A binder for this site has to cover greasy side chains while accommodating the charges scattered among them. The target is an RNA polymerase sigma factor 70 region 4 type 2 domain-containing protein from Periweissella, or possibly one domain of it. The site combines loops with a helical surface where isoleucine, valine and alanine lie beside acidic and basic residues.

Target sequence: MELKKINERATEERVRRFFKNDFKRWMLLSGTSLADLQSPSINDMPSSPSYGNSNEDKITINIDAKVVVAEVVRVVNSLETRQRKTITLHHLQGRDLTEVSEAIQRTNRQCHRILNKAYLAFAYGYQIESLLVYSDVAAV

The starting design is a 68-residue minibinder with three helices: SREEERREMRRLMGEINGYVDLLIKSGDEAALELIVELMFRVRKEGTIEAAREALRELARAYRRLARQ

Predicted structure:
């Protein structure tokens, strides 16, 4: 039996591109804003949702995108505290890495290491599609 | 009929979309997990019954949060 090995560097890069490109697109399709994710609230919740004037295609795309957003938030919230804070500030709140490093009281180099570990941990938790990249095991 | 089933599915997905939106904005971790689980089930099965069950569970989850 041959065990597949995770290519950690490639996995980290795939997750980074997912957040930079795919997640932003899913946010747009979902109609969810960064502000919605920064300040969750259950205050003044209506007894039932109100319907907008959405056509069928928009509803389907909205639901699919919202499932991705829900899964991203769930996985990020499950991360180790510093990893969660770093990925949240950078990708969910739009802070550049200099601002993030200051907020977590780390050097820029340490912040990049924490972020890469957060990417790898995210890939292990994310279930909608596999973001894990495997190495060929032909290496001697 | 197939046309009636398509109309019913559209109606159910519209209601589901509304509850999903409210549950995401609630920030509740159990609700986020439920959204993912139920929508995977609806997509896998693709039936009116799966969508109705998902709607019931999402609505129940929302009502629980609204009572807090």
């Amino acid at each position: 039996m041959e065990l597949k090995k995770i290519n950690e560097r490639a996995t980290e890069e795939r997750v980074r591109r997912f957040f930079k490109n795919d997640f932003k697109r899913w946010m747009l399709l979902s109609g969810t804003s960064l502000a919605d994710l920064q300040s969750p609230s259950i205050n003044d919740m209506p007894s039932s949702p109100s319907y907008g004037n959405s056509n069928e295609d928009k509803i389907t795309i909205n639901i699919d995108a919202k499932v991705v957003v829900a899964e991203v938030v769930r996985v990020v919230n499950s991360l180790e505290t510093r990893q969660r804070k770093t990925i949240t500030l950078h990708h969910l709140q739009g802070r550049d890495l200099t601002e993030v490093s200051e907020a977590i009281q780390r050097t820029n180099r340490q912040c990049h290491r924490i972020l890469n570990k957060a990417y790898l941990a995210f890939a292990y938790g994310y279930q909608i599609e596999s973001l894990l990249v495997y190495s060929d095991v032909a290496a001697v | 009929s197939r046309e009636e089933e398509r109309r019913e599915m559209r109606r159910l997905m519209g209601e589901i979309n509304g509850y999903v939106d409210l549950l995401i904005k609630s920030g509740d971790e159990a609700a986020l997990e439920l959204i993912v689980e139920l929508m995977f089930r609806v997509r896998k099965e693709g039936t009116i019954e799966a969508a109705r069950e998902a709607l019931r569970e999402l609505a129940r989850a929302y009502r629980r949060l609204a009572r807090q």

All structures and binding outcomes here come from computation, and none has been measured. Each step makes replacements in the binder and is compared with the best design so far.

Problem: Tyr19, in binder helix 1, rests against the target's loop residue Pro49. What does Tyr19→Asn do?

Solution: Computed binding goes down sharply, and Tyr19 stays. The variant has no reliably predicted placement on the target. Aromatic rings often stack well against proline, and a small polar amide probably cannot supply the same surface.

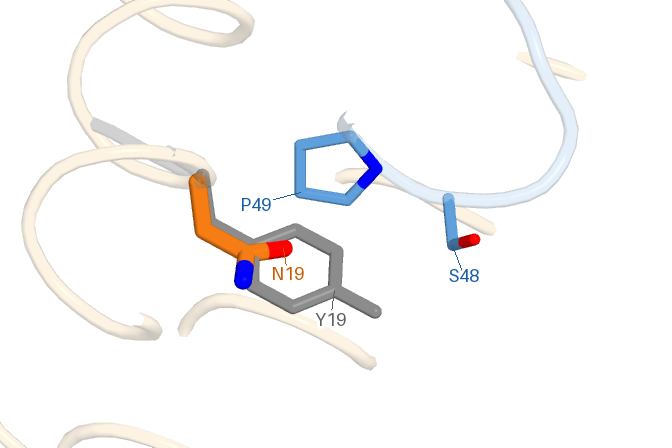
Tyr19→Asn is overlaid on the earlier pose, with the old side chain gray, the new one orange, and target Ser48 and Pro49 blue. Only one of the repeated predictions is pictured each time, with dashes for its possible hydrogen bonds; the text counts only contacts that most of the models share.

Problem: Arg10 in helix 1 forms a salt bridge with target Glu56, while Glu49 in helix 3 has no steady target contact. How do Arg10→Trp and Glu49→Ala fare together?

Solution: The pair comes out ahead in the prediction, and both are kept. Trp10 lies against target Asn55, Glu56 and Ile59. The salt bridge appears dispensable, but the gain could come from adding the ring, removing arginine or changing position 49.

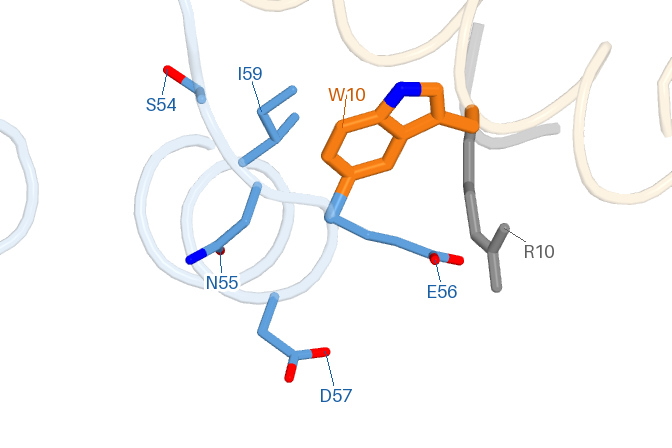
Arg10→Trp is shown with target Asn55, Glu56 and Ile59.

Problem: In helix 1, Gly14 grazes target Ile59, and Ile24 sits against target Lys66 and Ala70. What follows from Gly14→Ala with Ile24→Ala?

Solution: Predicted affinity is far lower, with no dependable bound structure, so neither is kept. Shortening Ile24 plausibly strips nonpolar cover from the target helix, although this step does not separate the two replacements.

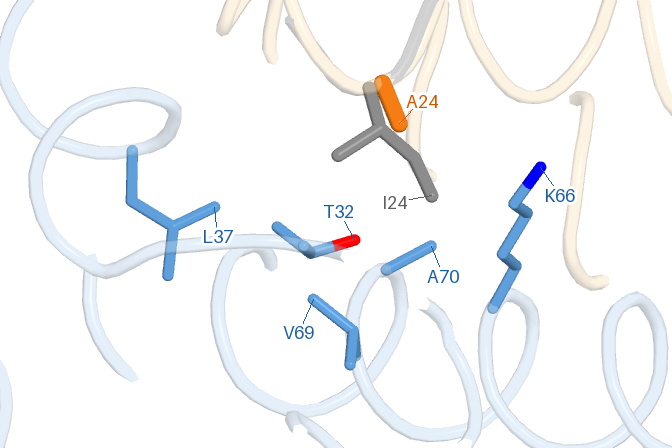
Ile24→Ala is overlaid on the earlier pose near target Lys66, Val69 and Ala70.

Problem: Asn17 in helix 1 hydrogen-bonds to target Asn62 and Lys66 and touches target Ile63. What happens with Asn17→Ser?

Solution: The design is predicted to bind more tightly, and Ser17 is carried forward. Serine keeps the same partners, and binder Ile24 gains contact with target Val69. A shorter side chain that still makes the hydrogen bonds may let the helices settle together more comfortably.

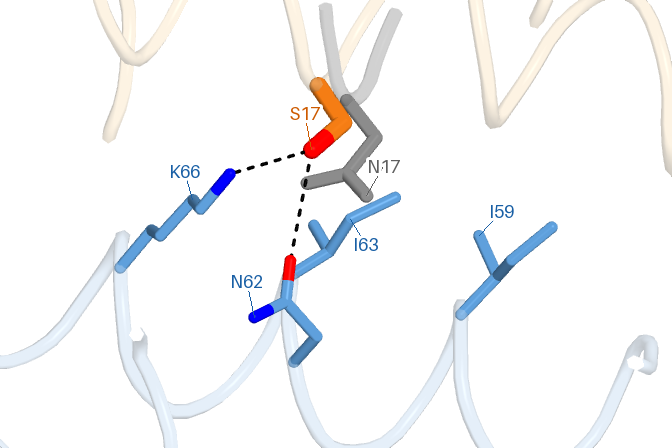
Asn17→Ser is shown with target Asn62, Ile63 and Lys66.

Problem: Lys25, late in helix 1, leans on target Asp36. What is the effect of Lys25→Pro?

Solution: It is predicted to impair binding severely and is dropped. The binder's position becomes uncertain. Proline lacks the backbone hydrogen that a helix uses, so it may distort this turn, besides removing a positive charge near an acid.

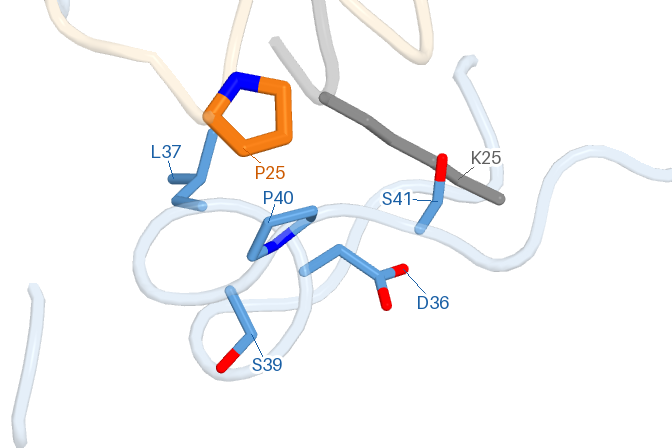
Lys25→Pro appears beside target Asp36, Pro40 and Ser41.

Problem: Ser17 hydrogen-bonds to target Asn62 and Lys66, and its helix 1 neighbor Val20 presses on that same lysine. How does the design respond to Ser17→Gln with Val20→Glu?

Solution: It comes out far behind in the prediction, and both are discarded. No trustworthy complex emerges. Glutamine may be too long for the space, and glutamate, despite its complementary charge, may cover the lysine's hydrocarbon stem poorly. Either could be responsible.

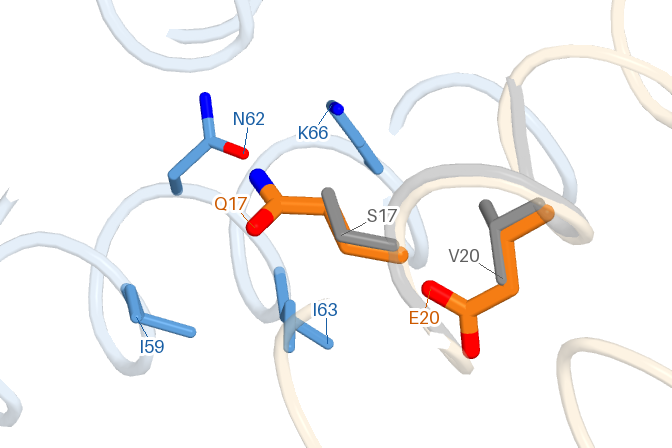
Ser17→Gln and Val20→Glu are overlaid on the earlier pose near target Asn62, Ile63 and Lys66.

Problem: In helix 2, Leu32 nestles against target Ala70, Val73 and Arg74, and Arg43 forms a salt bridge with target Asp64. What do Leu32→Ile and Arg43→Glu do?

Solution: Computed binding goes down steeply, leaving no clear docking arrangement, and the old residues stay. Reversing the charge would set one acid against another. Isoleucine also branches closer to the backbone than leucine and may fit differently, so the loss cannot be assigned to charge alone.

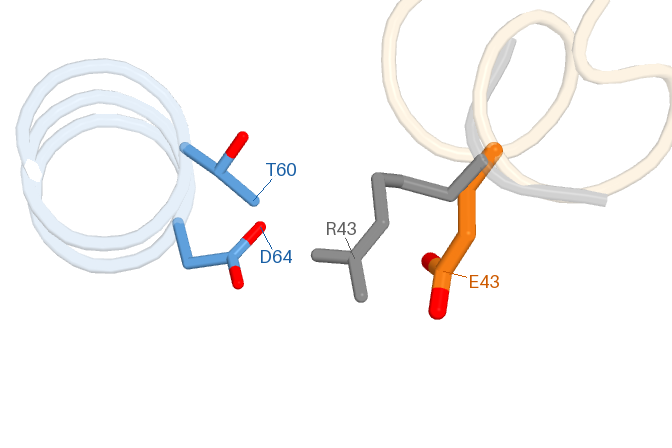
Arg43→Glu is overlaid on the earlier pose near target Thr60 and Asp64.

Problem: Leu22 in helix 1 brushes target Pro49, and Ala66 in helix 3 has no consistent partner. What comes of Leu22→Ile with Ala66→Gln?

Solution: Predicted affinity is about the same, and the best design so far stands. Ile22 meets target Ile42, Asp44 and Pro46, while Gln66 just reaches Ile42. The binder's Tyr19 gains contact with target Pro46, its Tyr62 hydrogen-bonds to the backbone of target Asp44, and its Lys25 forms a salt bridge with target Asp36. However, binder Ser17 and Met39 lose contact with target Ile63, so gains around the loop may be offset on the helix.

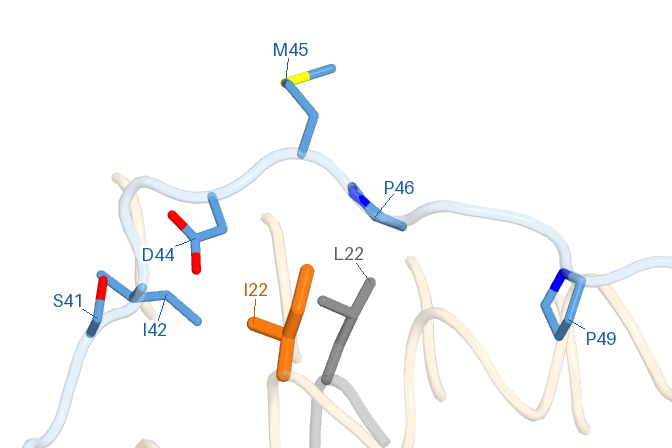
Leu22→Ile is shown with target Ile42, Asp44, Pro46 and Pro49.

Problem: Gly18, within helix 1, makes only glancing contact with target Pro49. How does Gly18→Pro turn out?

Solution: The variant is predicted to bind much more weakly and is set aside. It cannot be placed with confidence. Even where there is little contact to lose, proline could kink the helix that presents the neighboring interface residues.

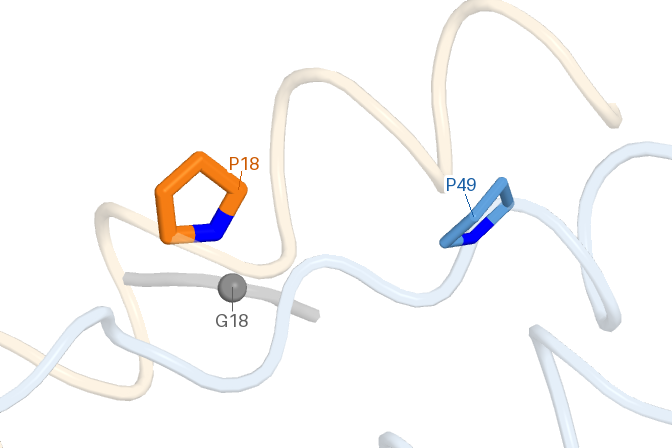
Gly18→Pro appears beside target Pro49.

Problem: In the best design so far, Trp10 lies against target Ser54, Asn55 and Ile59. What does Trp10→Asn change?

Solution: Computed binding is essentially level, and Trp10 remains. Asn10 touches target Glu56 instead. The large ring therefore seems unnecessary, and the earlier gain may owe more to losing Arg10 or to Glu49→Ala.

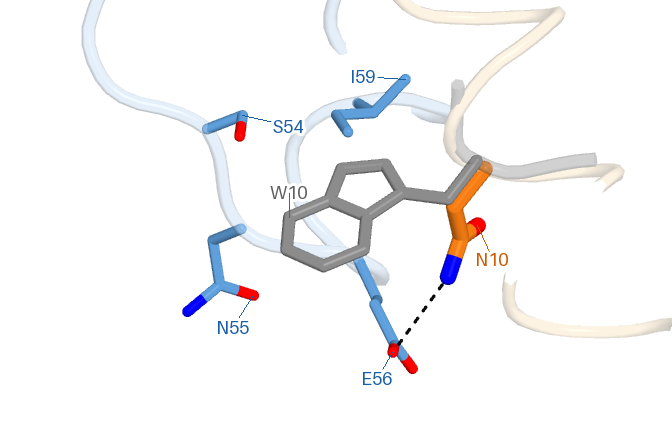
Trp10→Asn is shown with target Ser54, Asn55, Glu56 and Ile59.

Problem: Met9 in helix 1 has no lasting target contact, whereas Lys25 touches target Asp36. What results from Met9→Gln with Lys25→Glu?

Solution: Predicted affinity is much lower, the bound arrangement is unresolved, and neither is retained. Repulsion between Glu25 and target Asp36 is a reasonable guess. Both replacements tried at position 25 remove its positive charge, though Met9→Gln may contribute here.

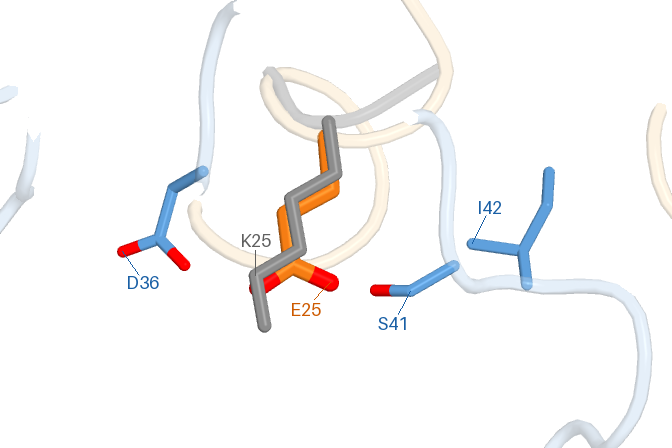
Lys25→Glu is overlaid on the earlier pose near target Asp36, Ser41 and Ile42.

Problem: Leu32 and Glu33 in helix 2 both contact target Arg74, and the leucine also meets target Ala70 and Val73. What about Leu32→Phe with Glu33→Asp?

Solution: Together they are predicted to impair binding greatly and are dropped. No convincing pose is found. Both preserve chemical class but alter shape: phenylalanine may crowd the patch, and the shorter aspartate may fall short of the arginine.

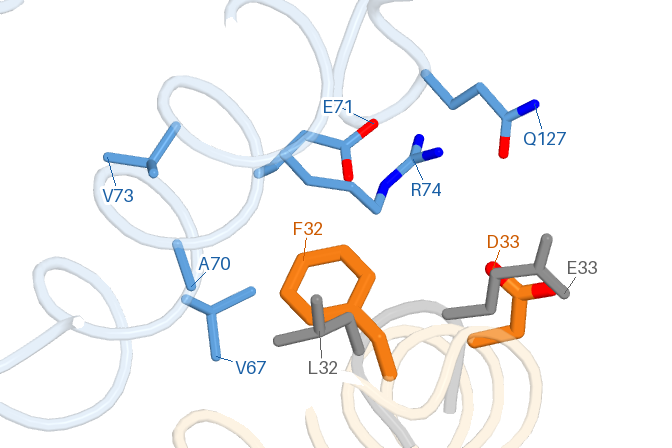
Leu32→Phe and Glu33→Asp are shown with target Ala70, Val73 and Arg74.

Problem: Val36 in helix 2 sits against target Val67 and Glu71. What does Val36→Arg bring?

Solution: The variant falls far behind in the prediction, so Val36 stays. The binder adopts a different pose, with Arg36 touching target Val67, Gln127 and Ile128 and hydrogen-bonding to the backbone of Gln127. The long, charged side chain probably does not fit valine's space, and its new contacts do not appear to repay the rearrangement.

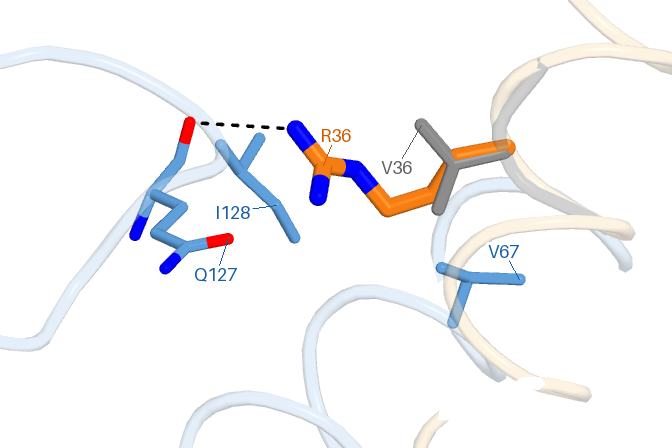
Val36→Arg is shown near target Val67, Gln127 and Ile128, with the old binder overlaid on the new pose.

Problem: Met13 in helix 1 covers target Ile63. How does Met13→Gln fare?

Solution: Computed binding goes down by a wide margin, with no secure placement, and methionine is retained. The side chains are similar in length, which suggests that the target's isoleucine needs a nonpolar partner and is poorly served by an amide.

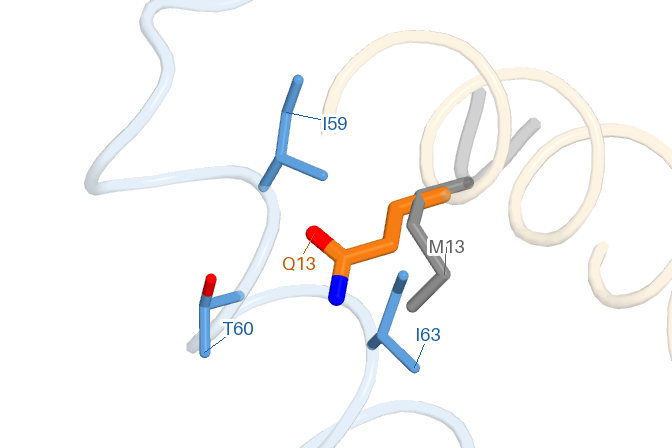
Met13→Gln appears beside target Ile59, Thr60 and Ile63.

Problem: Gly14 in helix 1 lightly contacts target Tyr51 and Ile59, and Glu29 in helix 2 skims target Arg74. What happens with Gly14→Ile and Glu29→Gln?

Solution: Predicted affinity is higher, and both are carried forward. Ile14 still only grazes the same partners, while Gln29 rests on target Arg74 and hydrogen-bonds to its backbone. Binder Lys25 gains a backbone-to-backbone hydrogen bond with target Ser41, although binder Val36 and Met39 lose contact with target Val67 and Ile63, respectively.

Glutamine can donate a hydrogen bond where glutamate cannot, and replacing glycine may steady helix 1, so either could help. Room for isoleucine here also suggests that Ile24→Ala was the costly half of the earlier alanine pair.

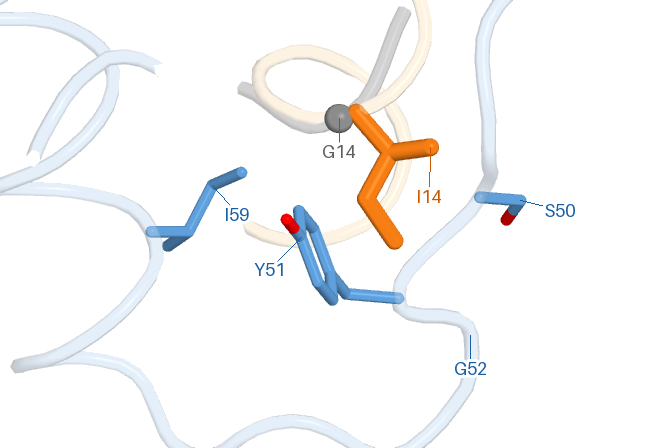
Gly14→Ile is shown with target Tyr51 and Ile59.

Problem: In helix 1, Val20 contacts target Lys66, and Ser26 just reaches target Pro40. What do Val20→Asp and Ser26→Val do?

Solution: The design is predicted to bind far more weakly, without a well-defined complex, and neither is kept. As with glutamate earlier, an acid at position 20 may lose water contacts without pairing well with the lysine. Neither acid is tested alone, so this remains an inference.

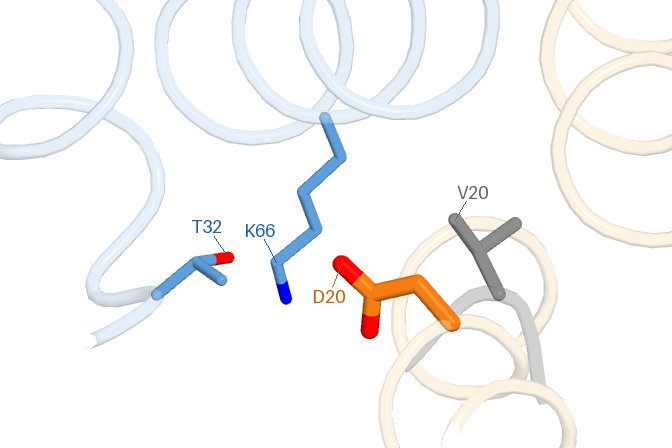
Val20→Asp is overlaid on the earlier pose near target Thr32 and Lys66.

Problem: Val20 rests on target Lys66, and Leu22 now lies against target Pro46. What follows from Val20→Trp with Leu22→Met?

Solution: The pair comes out far behind in the prediction and is discarded. Trp20 contacts target Lys66, Val69 and Ala70 and hydrogen-bonds to the lysine's backbone, while Met22 only brushes target Ile42. Binder Met39 regains target Ile63, but binder Ser17 loses it, and binder Asp21 and Ile24 no longer pack against target Lys66. The bulky ring may wedge its neighbors away, though weaker loop contact at position 22 could also matter.

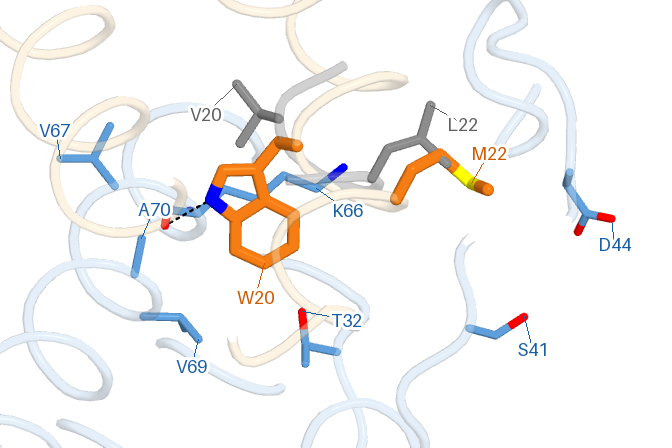
Val20→Trp and Leu22→Met are shown with target Asp44, Lys66, Val69 and Ala70.

The best design overall carries Arg10→Trp, Gly14→Ile, Asn17→Ser, Glu29→Gln and Glu49→Ala. Its predicted affinity is far higher than that of the starting design, and its interface is modelled with confidence.

Final sequence: SREEERREMWRLMIEISGYVDLLIKSGDQAALELIVELMFRVRKEGTIAAAREALRELARAYRRLARQ

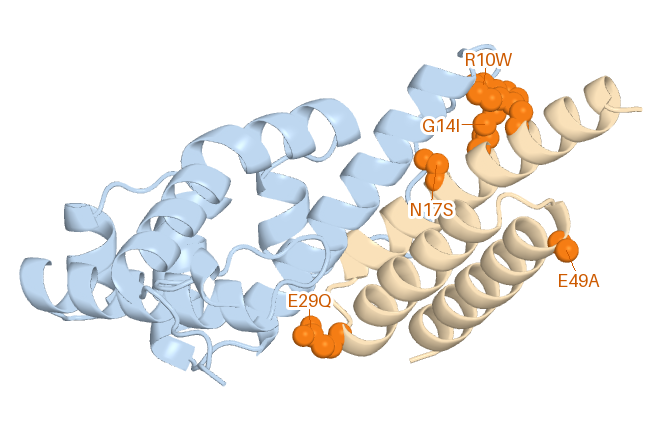
The final complex shows the target in pale blue and the binder in pale orange, with side chains that differ from the start as orange spheres.

The predictions favor a binder that covers the target helix with nonpolar side chains of moderate size. Single replacements support Met13 against target Ile63 and compact Val36 beside target Glu71, while paired ones point less directly to Val20, Ile24 and Leu32 along the target's stretch from Lys66 to Arg74. On the loop side, they favor aromatic Tyr19 near target Pro49.

Among polar contacts, the predictions favor a small hydrogen-bonding residue at binder position 17, facing target Asn62 and Lys66. More tentatively, they favor Gln29 by the backbone of target Arg74, in company with binder Ile14, and positive Lys25 and Arg43 opposite target Asp36 and Asp64. Binder position 10 accepts tryptophan or asparagine. The predictions disfavor proline at binder positions 18 and 25, a polar amide at 13 or 19, arginine at 36, and probably acids at 20, 25 and 43 or bulky rings at 20 and 32.